Interviewer: The target is an archaeal CRISPR-associated protein: MKAYITMLGRSTWAMINAYYAVVMKKKYKPDEIYIFLEDTYQDKLPKAVRALEIISNTFGFSPKIEWRVIKEANFKEARREVEKLLRELKNKGAEIAIDITSGRKALVAGALVQGVPLKVDHVFYLALAEKDIQFANRPYMMIPLHAQKLEDFMEG

The starting minibinder is: LLEALKAILGPETAITVLAKFRSLFVQLLVALFDPDQGGKPLNKKEAEAILDDYLNNGDEEEIKRKIVDMYEVLKK

Designer: All structures here are generated by computer, and their effects on binding are predicted rather than measured.

Interviewer: Does L24H render the binder less effective at binding the target?

Designer: Yes, it is predicted to be less effective. Leu24, on the binder's second helix, sits among the target's Tyr20, Ile54, Ile55, Thr58 and Met141. Histidine forms hydrogen bonds with Tyr20 and Thr58 but loses Met141. Those bonds probably don't repay the cost of burying a polar ring in such greasy surroundings. Leucine stays.

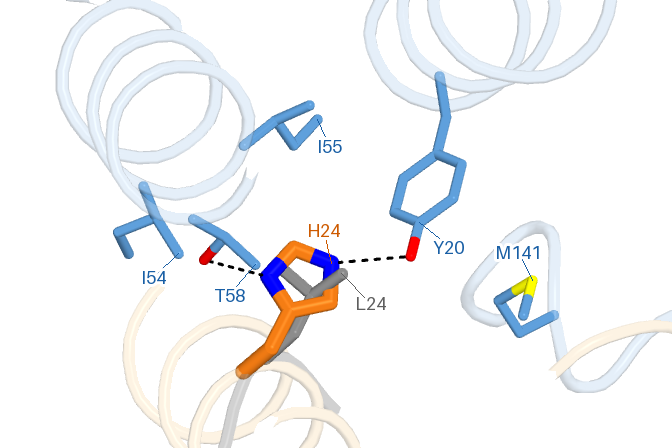
L24H among target Tyr20, Ile54, Ile55, Thr58 and Met141, with the old side chain gray, the new one orange and target residues blue. The close-ups each come from a single predicted structure, whose polar contacts are dashed; the text goes by what most predictions agree on, which may be fewer bonds.

Interviewer: Evaluate the effect of M70F on the binder's affinity for the target.

Designer: Predicted affinity increases. Met70, on the binder's fourth helix, touches the target's Met24 and Phe59. Phenylalanine keeps both and reaches Thr58 too, so a broad, rigid ring may cover this patch better than a flexible chain. Packing elsewhere adjusts, with binder Phe25 gaining target Tyr20 and losing Met142. The M70F variant becomes the best design so far.

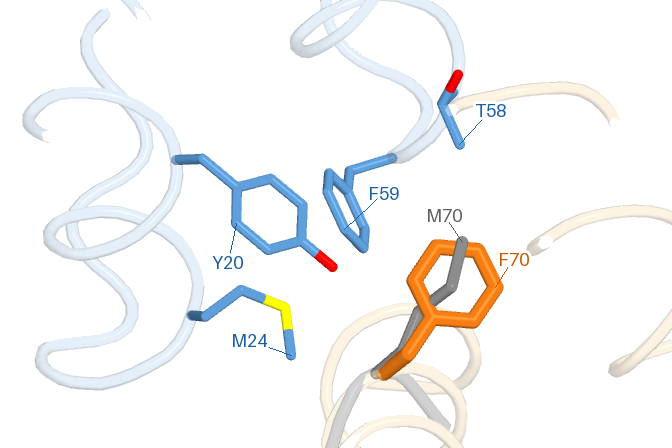
M70F beside target Tyr20, Met24, Thr58 and Phe59.

Interviewer: On that design, does L74I weaken binding?

Designer: No, predicted binding looks unaffected. Near the end of the binder's fourth helix, Leu74 rests against target Thr58 and Phe59. Isoleucine, equally hydrophobic but branched closer to the backbone, keeps only Phe59. Reaching Thr58 from here seems to matter little, and the mutation isn't carried forward.

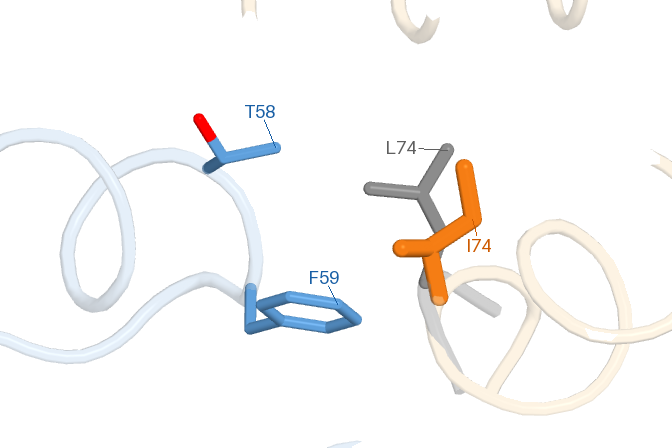
L74I beside target Thr58 and Phe59.

Interviewer: Would E62W+L74V be a step backward for this binder?

Designer: Yes, modelled binding worsens. Glu62, on the binder's fourth helix, lies against target Leu145 and hydrogen-bonds to its backbone. Tryptophan keeps the contact without the bond. Valine at binder position 74 loses target Thr58, as isoleucine did harmlessly. That makes the missing bond the likelier cause, though this step doesn't separate the mutations. Both are dropped.

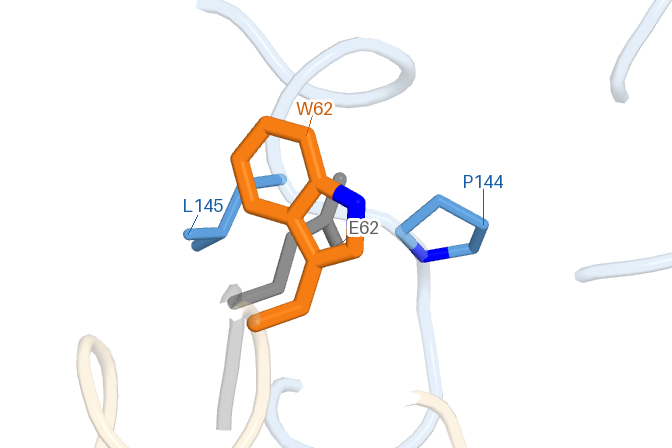
E62W beside target Pro144 and Leu145.

Interviewer: How would binding shift if the binder took on F25Y?

Designer: It isn't expected to shift. Phe25, on the binder's second helix, meets target Tyr20, Pro139 and Met141. Tyrosine preserves all of that and adds a hydrogen bond to Tyr20. A hydroxyl gives up bonds with water on entering an interface, so the exchange may simply break even. The mutation isn't kept.

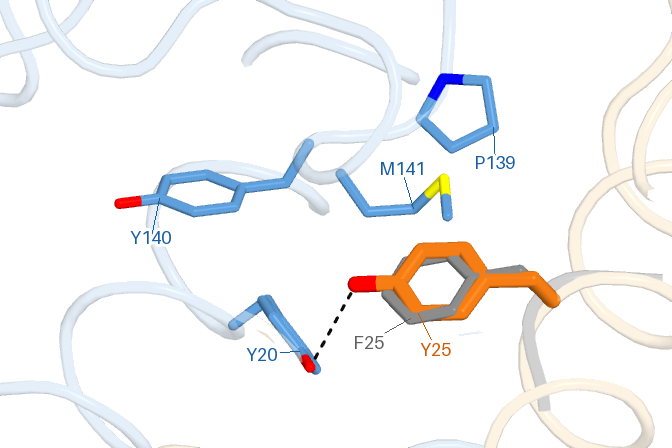
F25Y with target Tyr20, Pro139, Tyr140 and Met141.

Interviewer: Assuming the L28H variant were built, would it beat the best design so far?

Designer: Probably not; it is predicted to fall short. Leu28, on the binder's second helix, spans target Trp13, Ala51, Ile54 and Ile55. Histidine holds on to the isoleucines alone. A flat, polar ring appears to fill this hydrophobic site less well, so leucine remains.

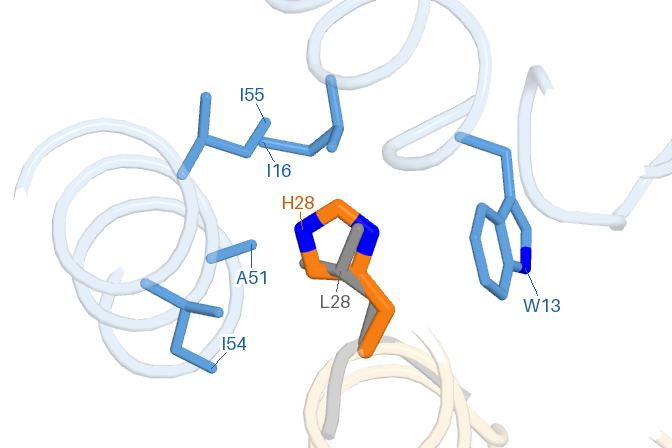
L28H among target Trp13, Ile16, Ala51, Ile54 and Ile55.

Interviewer: Does E62Y+F70H render the binder less effective?

Designer: Yes, far less effective in the prediction. Beforehand, binder Glu62 bonds to the backbone of target Leu145, and binder Phe70 covers target Met24, Thr58 and Phe59. The variant can't be placed reliably on the target, so its contacts are unknown. Disturbing a backbone bond and a hydrophobic patch together could unseat the fourth helix, but neither mutation can be singled out. Both are discarded.

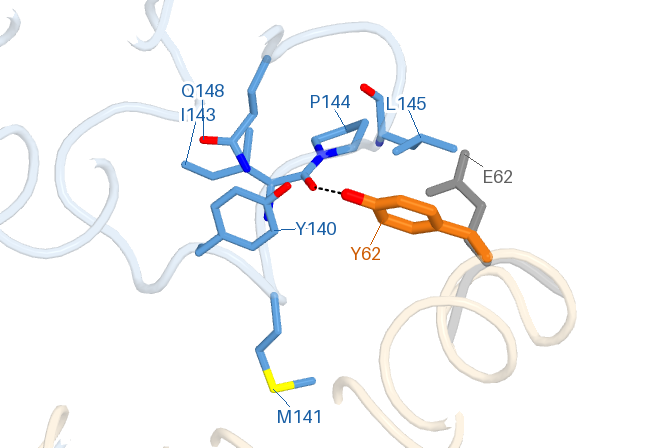
E62Y near target Met141, Ile143, Pro144 and Leu145.

Interviewer: Evaluate the effect of Q27L+L32M on affinity.

Designer: Computed affinity decreases sharply. On the binder's second helix, Gln27 leans on target Ile54, while Leu32 nestles among target Thr12, Trp13, Ile16, Lys47 and Ala51. No trustworthy bound arrangement emerges for the variant, so contacts can't explain the drop. Both new side chains are hydrophobic, which suggests that greasiness alone isn't enough. Neither is kept.

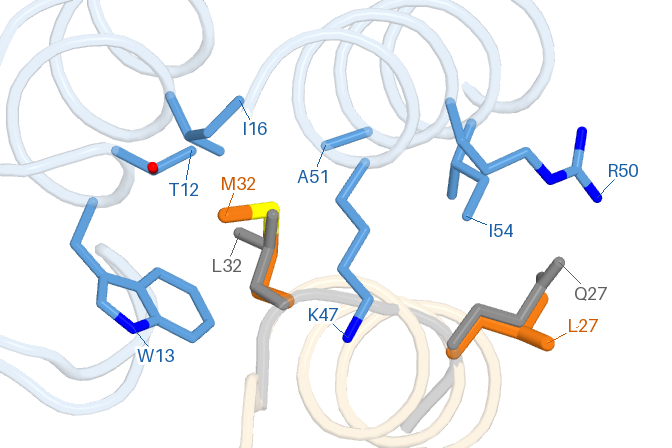
Q27L+L32M with target Trp13, Ile16, Lys47, Arg50, Ala51 and Ile54.

Interviewer: Does D34K+K76Q weaken binding?

Designer: No, it is predicted to strengthen it. At the binder's tail, Lys76 only grazes target Lys29, whereas glutamine settles against target Lys27. Removing a positive charge beside these lysines plausibly helps. In the binder loop after the second helix, though, D34K brings a positive charge near target Lys44, which looks unfavorable. The contacts explain the gain only in part, and the pair is carried forward together.

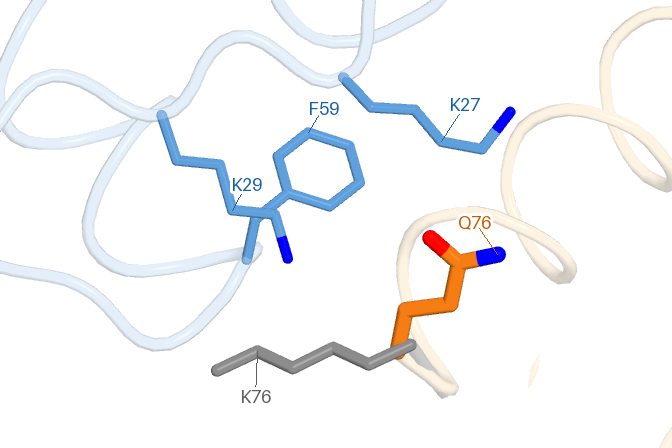
K76Q near target Lys27, Lys29 and Phe59.

Interviewer: Would Q27R+I50A be a step backward?

Designer: Yes, predicted binding worsens. Arginine at binder position 27 still touches target Ile54, but its charge comes close to target Arg50. On the binder's third helix, trimming Ile50 to alanine all but removes its contact with target Met142. Repulsion, lost packing or both could be responsible, and the best design so far is unchanged.

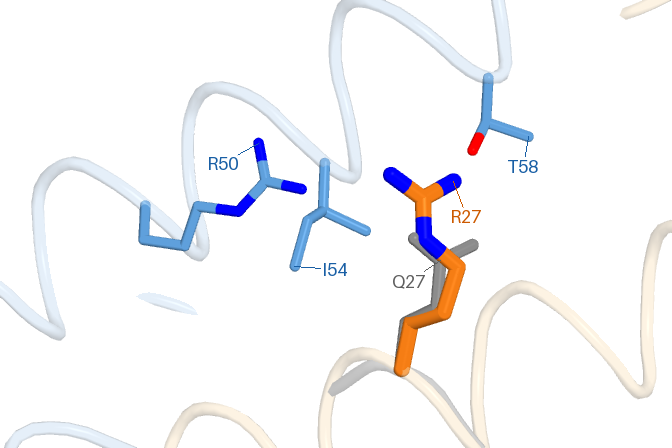
Q27R beside target Arg50, Ile54 and Thr58.

Interviewer: How would binding shift if the binder took on F25I?

Designer: It would be expected to strengthen. Binder Phe25 touches target Tyr20, Pro139 and Met141, while isoleucine retains just Met141. Other contacts go too, including binder Ile50 with target Met142 and binder Phe70 with target Met24. The contacts therefore don't explain the improvement, although a smaller side chain might let the helices settle more comfortably. F25I joins the best design so far.

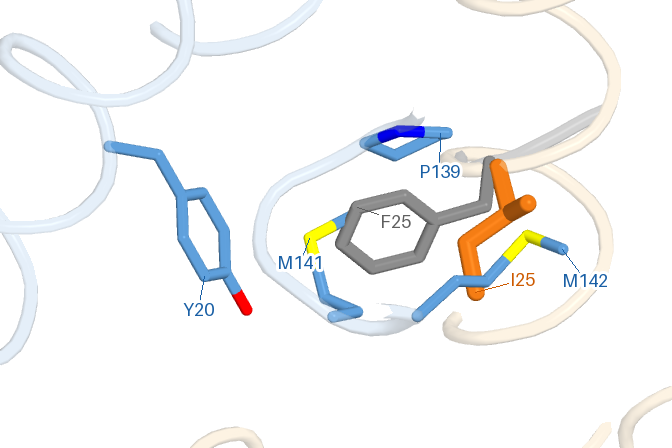
F25I with target Tyr20, Pro139, Met141 and Met142.

Interviewer: Assuming the L24H+K66M variant were built, would it beat that design?

Designer: Probably not; it is predicted to fall far short. Lys66, on the binder's fourth helix, donates hydrogen bonds to the backbone of target Met141 and Ile143. Methionine can't do that and merely touches Met141. The binder shifts position, leaving its His24 without a stable partner, where leucine had a whole hydrophobic patch. Binder Leu28 also loses target Trp13, and binder Glu62 its bond to target Leu145. Separate anchors seem to fail together, and neither mutation is kept.

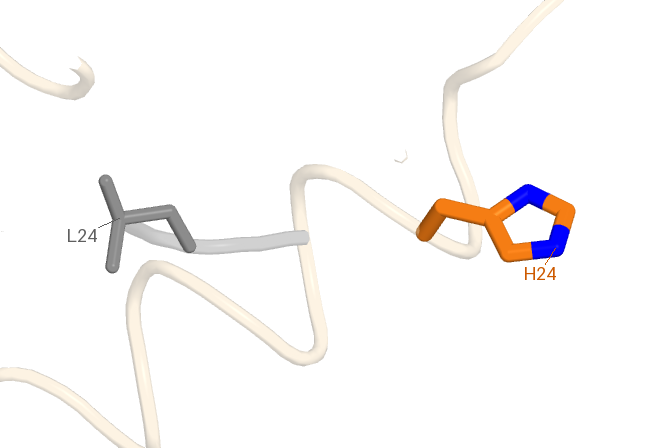
L24H with the old binder overlaid on the new pose and no target residue near enough to be drawn.

Interviewer: Does L29Y+E62L render the binder less effective?

Designer: Yes, it is modelled as much less effective. Leu29, on the binder's second helix, contacts target Trp13 and Pro139, and tyrosine keeps those while adding Met142. Leucine at binder position 62 stays against target Leu145 but can't bond to its backbone. That loss echoes the E62W variant, yet tyrosine's bulk or polarity may also carry a cost. The pair is set aside.

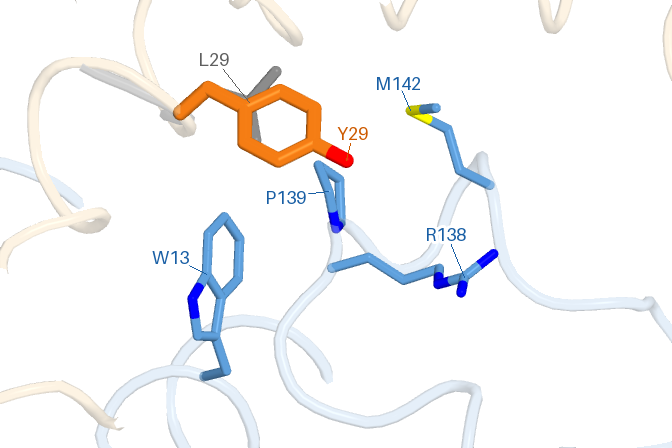
L29Y among target Trp13, Arg138, Pro139 and Met142.

Interviewer: Evaluate the effect of F33S+K34G on affinity.

Designer: Predicted affinity increases. In the binder's loop, Phe33 only brushes target Trp13 and Asn137, and Lys34 has no lasting contact. Afterward, binder Ser33 makes a backbone hydrogen bond with target Lys47, which the glycine lightly touches. The binder's unchanged Asp36 gains a salt bridge with Lys47 and a backbone hydrogen bond with target Lys44. Glycine's flexibility and the removal of a positive charge may let the loop approach these lysines, though serine could contribute too. Both mutations are carried forward.

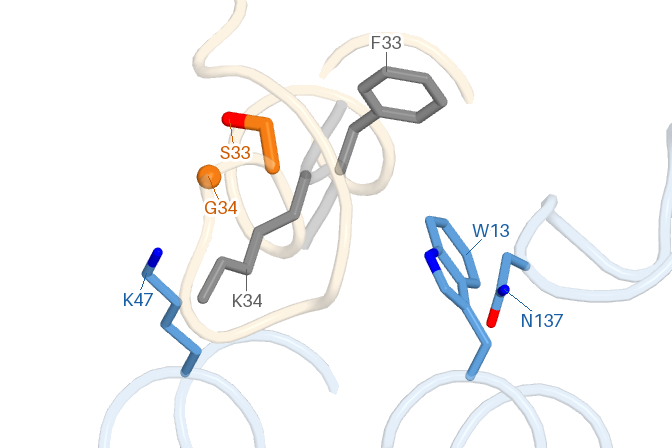
F33S+K34G near target Trp13, Lys47 and Asn137.

Interviewer: Does R65S weaken binding?

Designer: No, computed binding looks unaffected. Arg65, on the binder's fourth helix, lies against target Leu145, and the shorter serine makes no consistent contact. That touch appears dispensable, perhaps because binder Glu62 and Lys66 also meet Leu145. With nothing gained, arginine stays.

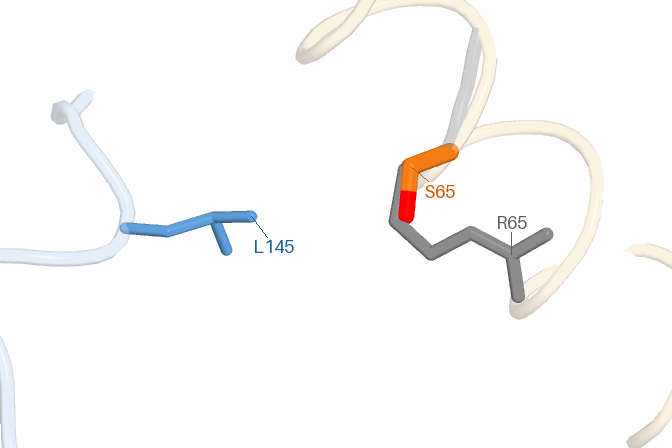
R65S beside target Leu145.

Interviewer: Would L32T+D36Q be a step backward?

Designer: Yes, binding is predicted to worsen. At binder position 32, the smaller, more polar threonine keeps target Trp13 and Ile16 but loses Thr12, Lys47 and Ala51. At binder position 36, glutamine preserves the backbone bond with target Lys44 and touches Asp43, but being neutral it forfeits the salt bridge with Lys47. Either loss could account for the decline, and both mutations are dropped.

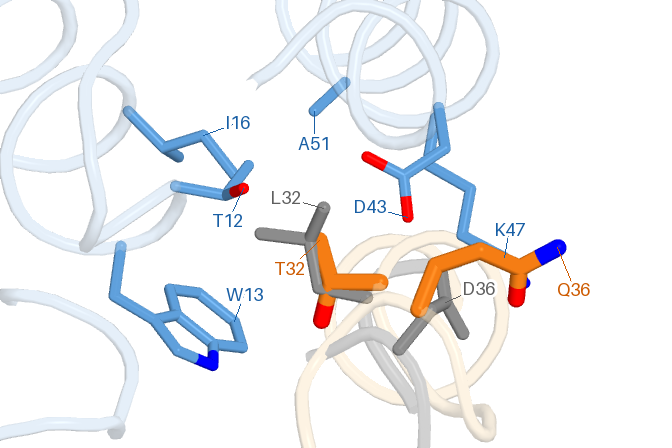
L32T+D36Q with target Thr12, Trp13, Ile16, Asp43, Lys47 and Ala51.

Interviewer: How would binding shift if the binder took on I25Y+K66V?

Designer: It would be expected to weaken greatly. Tyrosine at binder position 25 reaches target Tyr20 and Pro139 and hydrogen-bonds to Tyr20. Valine at binder position 66 touches only target Leu145, giving up the backbone bonds to Met141 and Ile143. Those bonds are a likely factor, but tyrosine earlier only matched phenylalanine, which isoleucine then beat, so both mutations may hurt. Neither is kept.

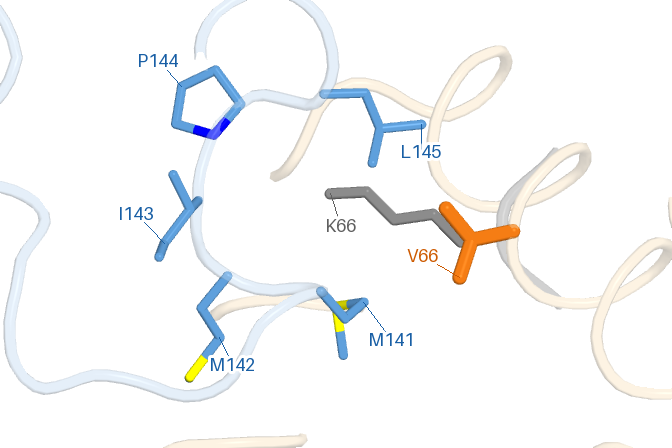
K66V beside target Met141, Met142, Ile143, Pro144 and Leu145.

Interviewer: Which design comes out best overall?

Designer: The one carrying F25I+F33S+D34G+M70F+K76Q relative to the start. It is predicted to bind far better than the starting design, with a confidently modelled interface. Its sequence is: LLEALKAILGPETAITVLAKFRSLIVQLLVALSGPDQGGKPLNKKEAEAILDDYLNNGDEEEIKRKIVDFYEVLKQ

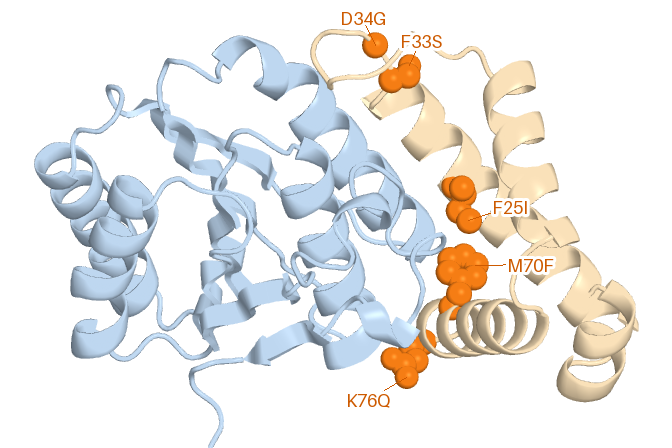
The whole final complex, with the target pale blue, the binder pale orange and side chains that differ from the start as orange spheres.

Interviewer: What does this target want from a binder?

Designer: The predictions favor a hydrophobic face on the binder's second helix, with leucines at 24, 28 and 32 covering the target's Trp13, Ile16, Tyr20, Ala51, Ile54 and Ile55. The evidence is clearest at 24 and 28, where histidine alone does harm. Shape matters as well: isoleucine is preferred to phenylalanine at binder position 25, while phenylalanine is preferred to methionine at 70, against target Thr58 and Phe59.

Around that core, they favor binder Glu62 and Lys66 bonding to the target's backbone from Met141 to Leu145. Every variant replacing either fares worse, although each carries a second mutation. They also favor small residues at binder positions 33 and 34, with Asp36 facing target Lys47, and possibly a neutral residue at the binder's tail.

They argue against polar rings in the hydrophobic core, giving up the backbone bonds and, more tentatively, positive charge beside target Arg50. An extra contact or hydrogen bond doesn't by itself improve predicted binding.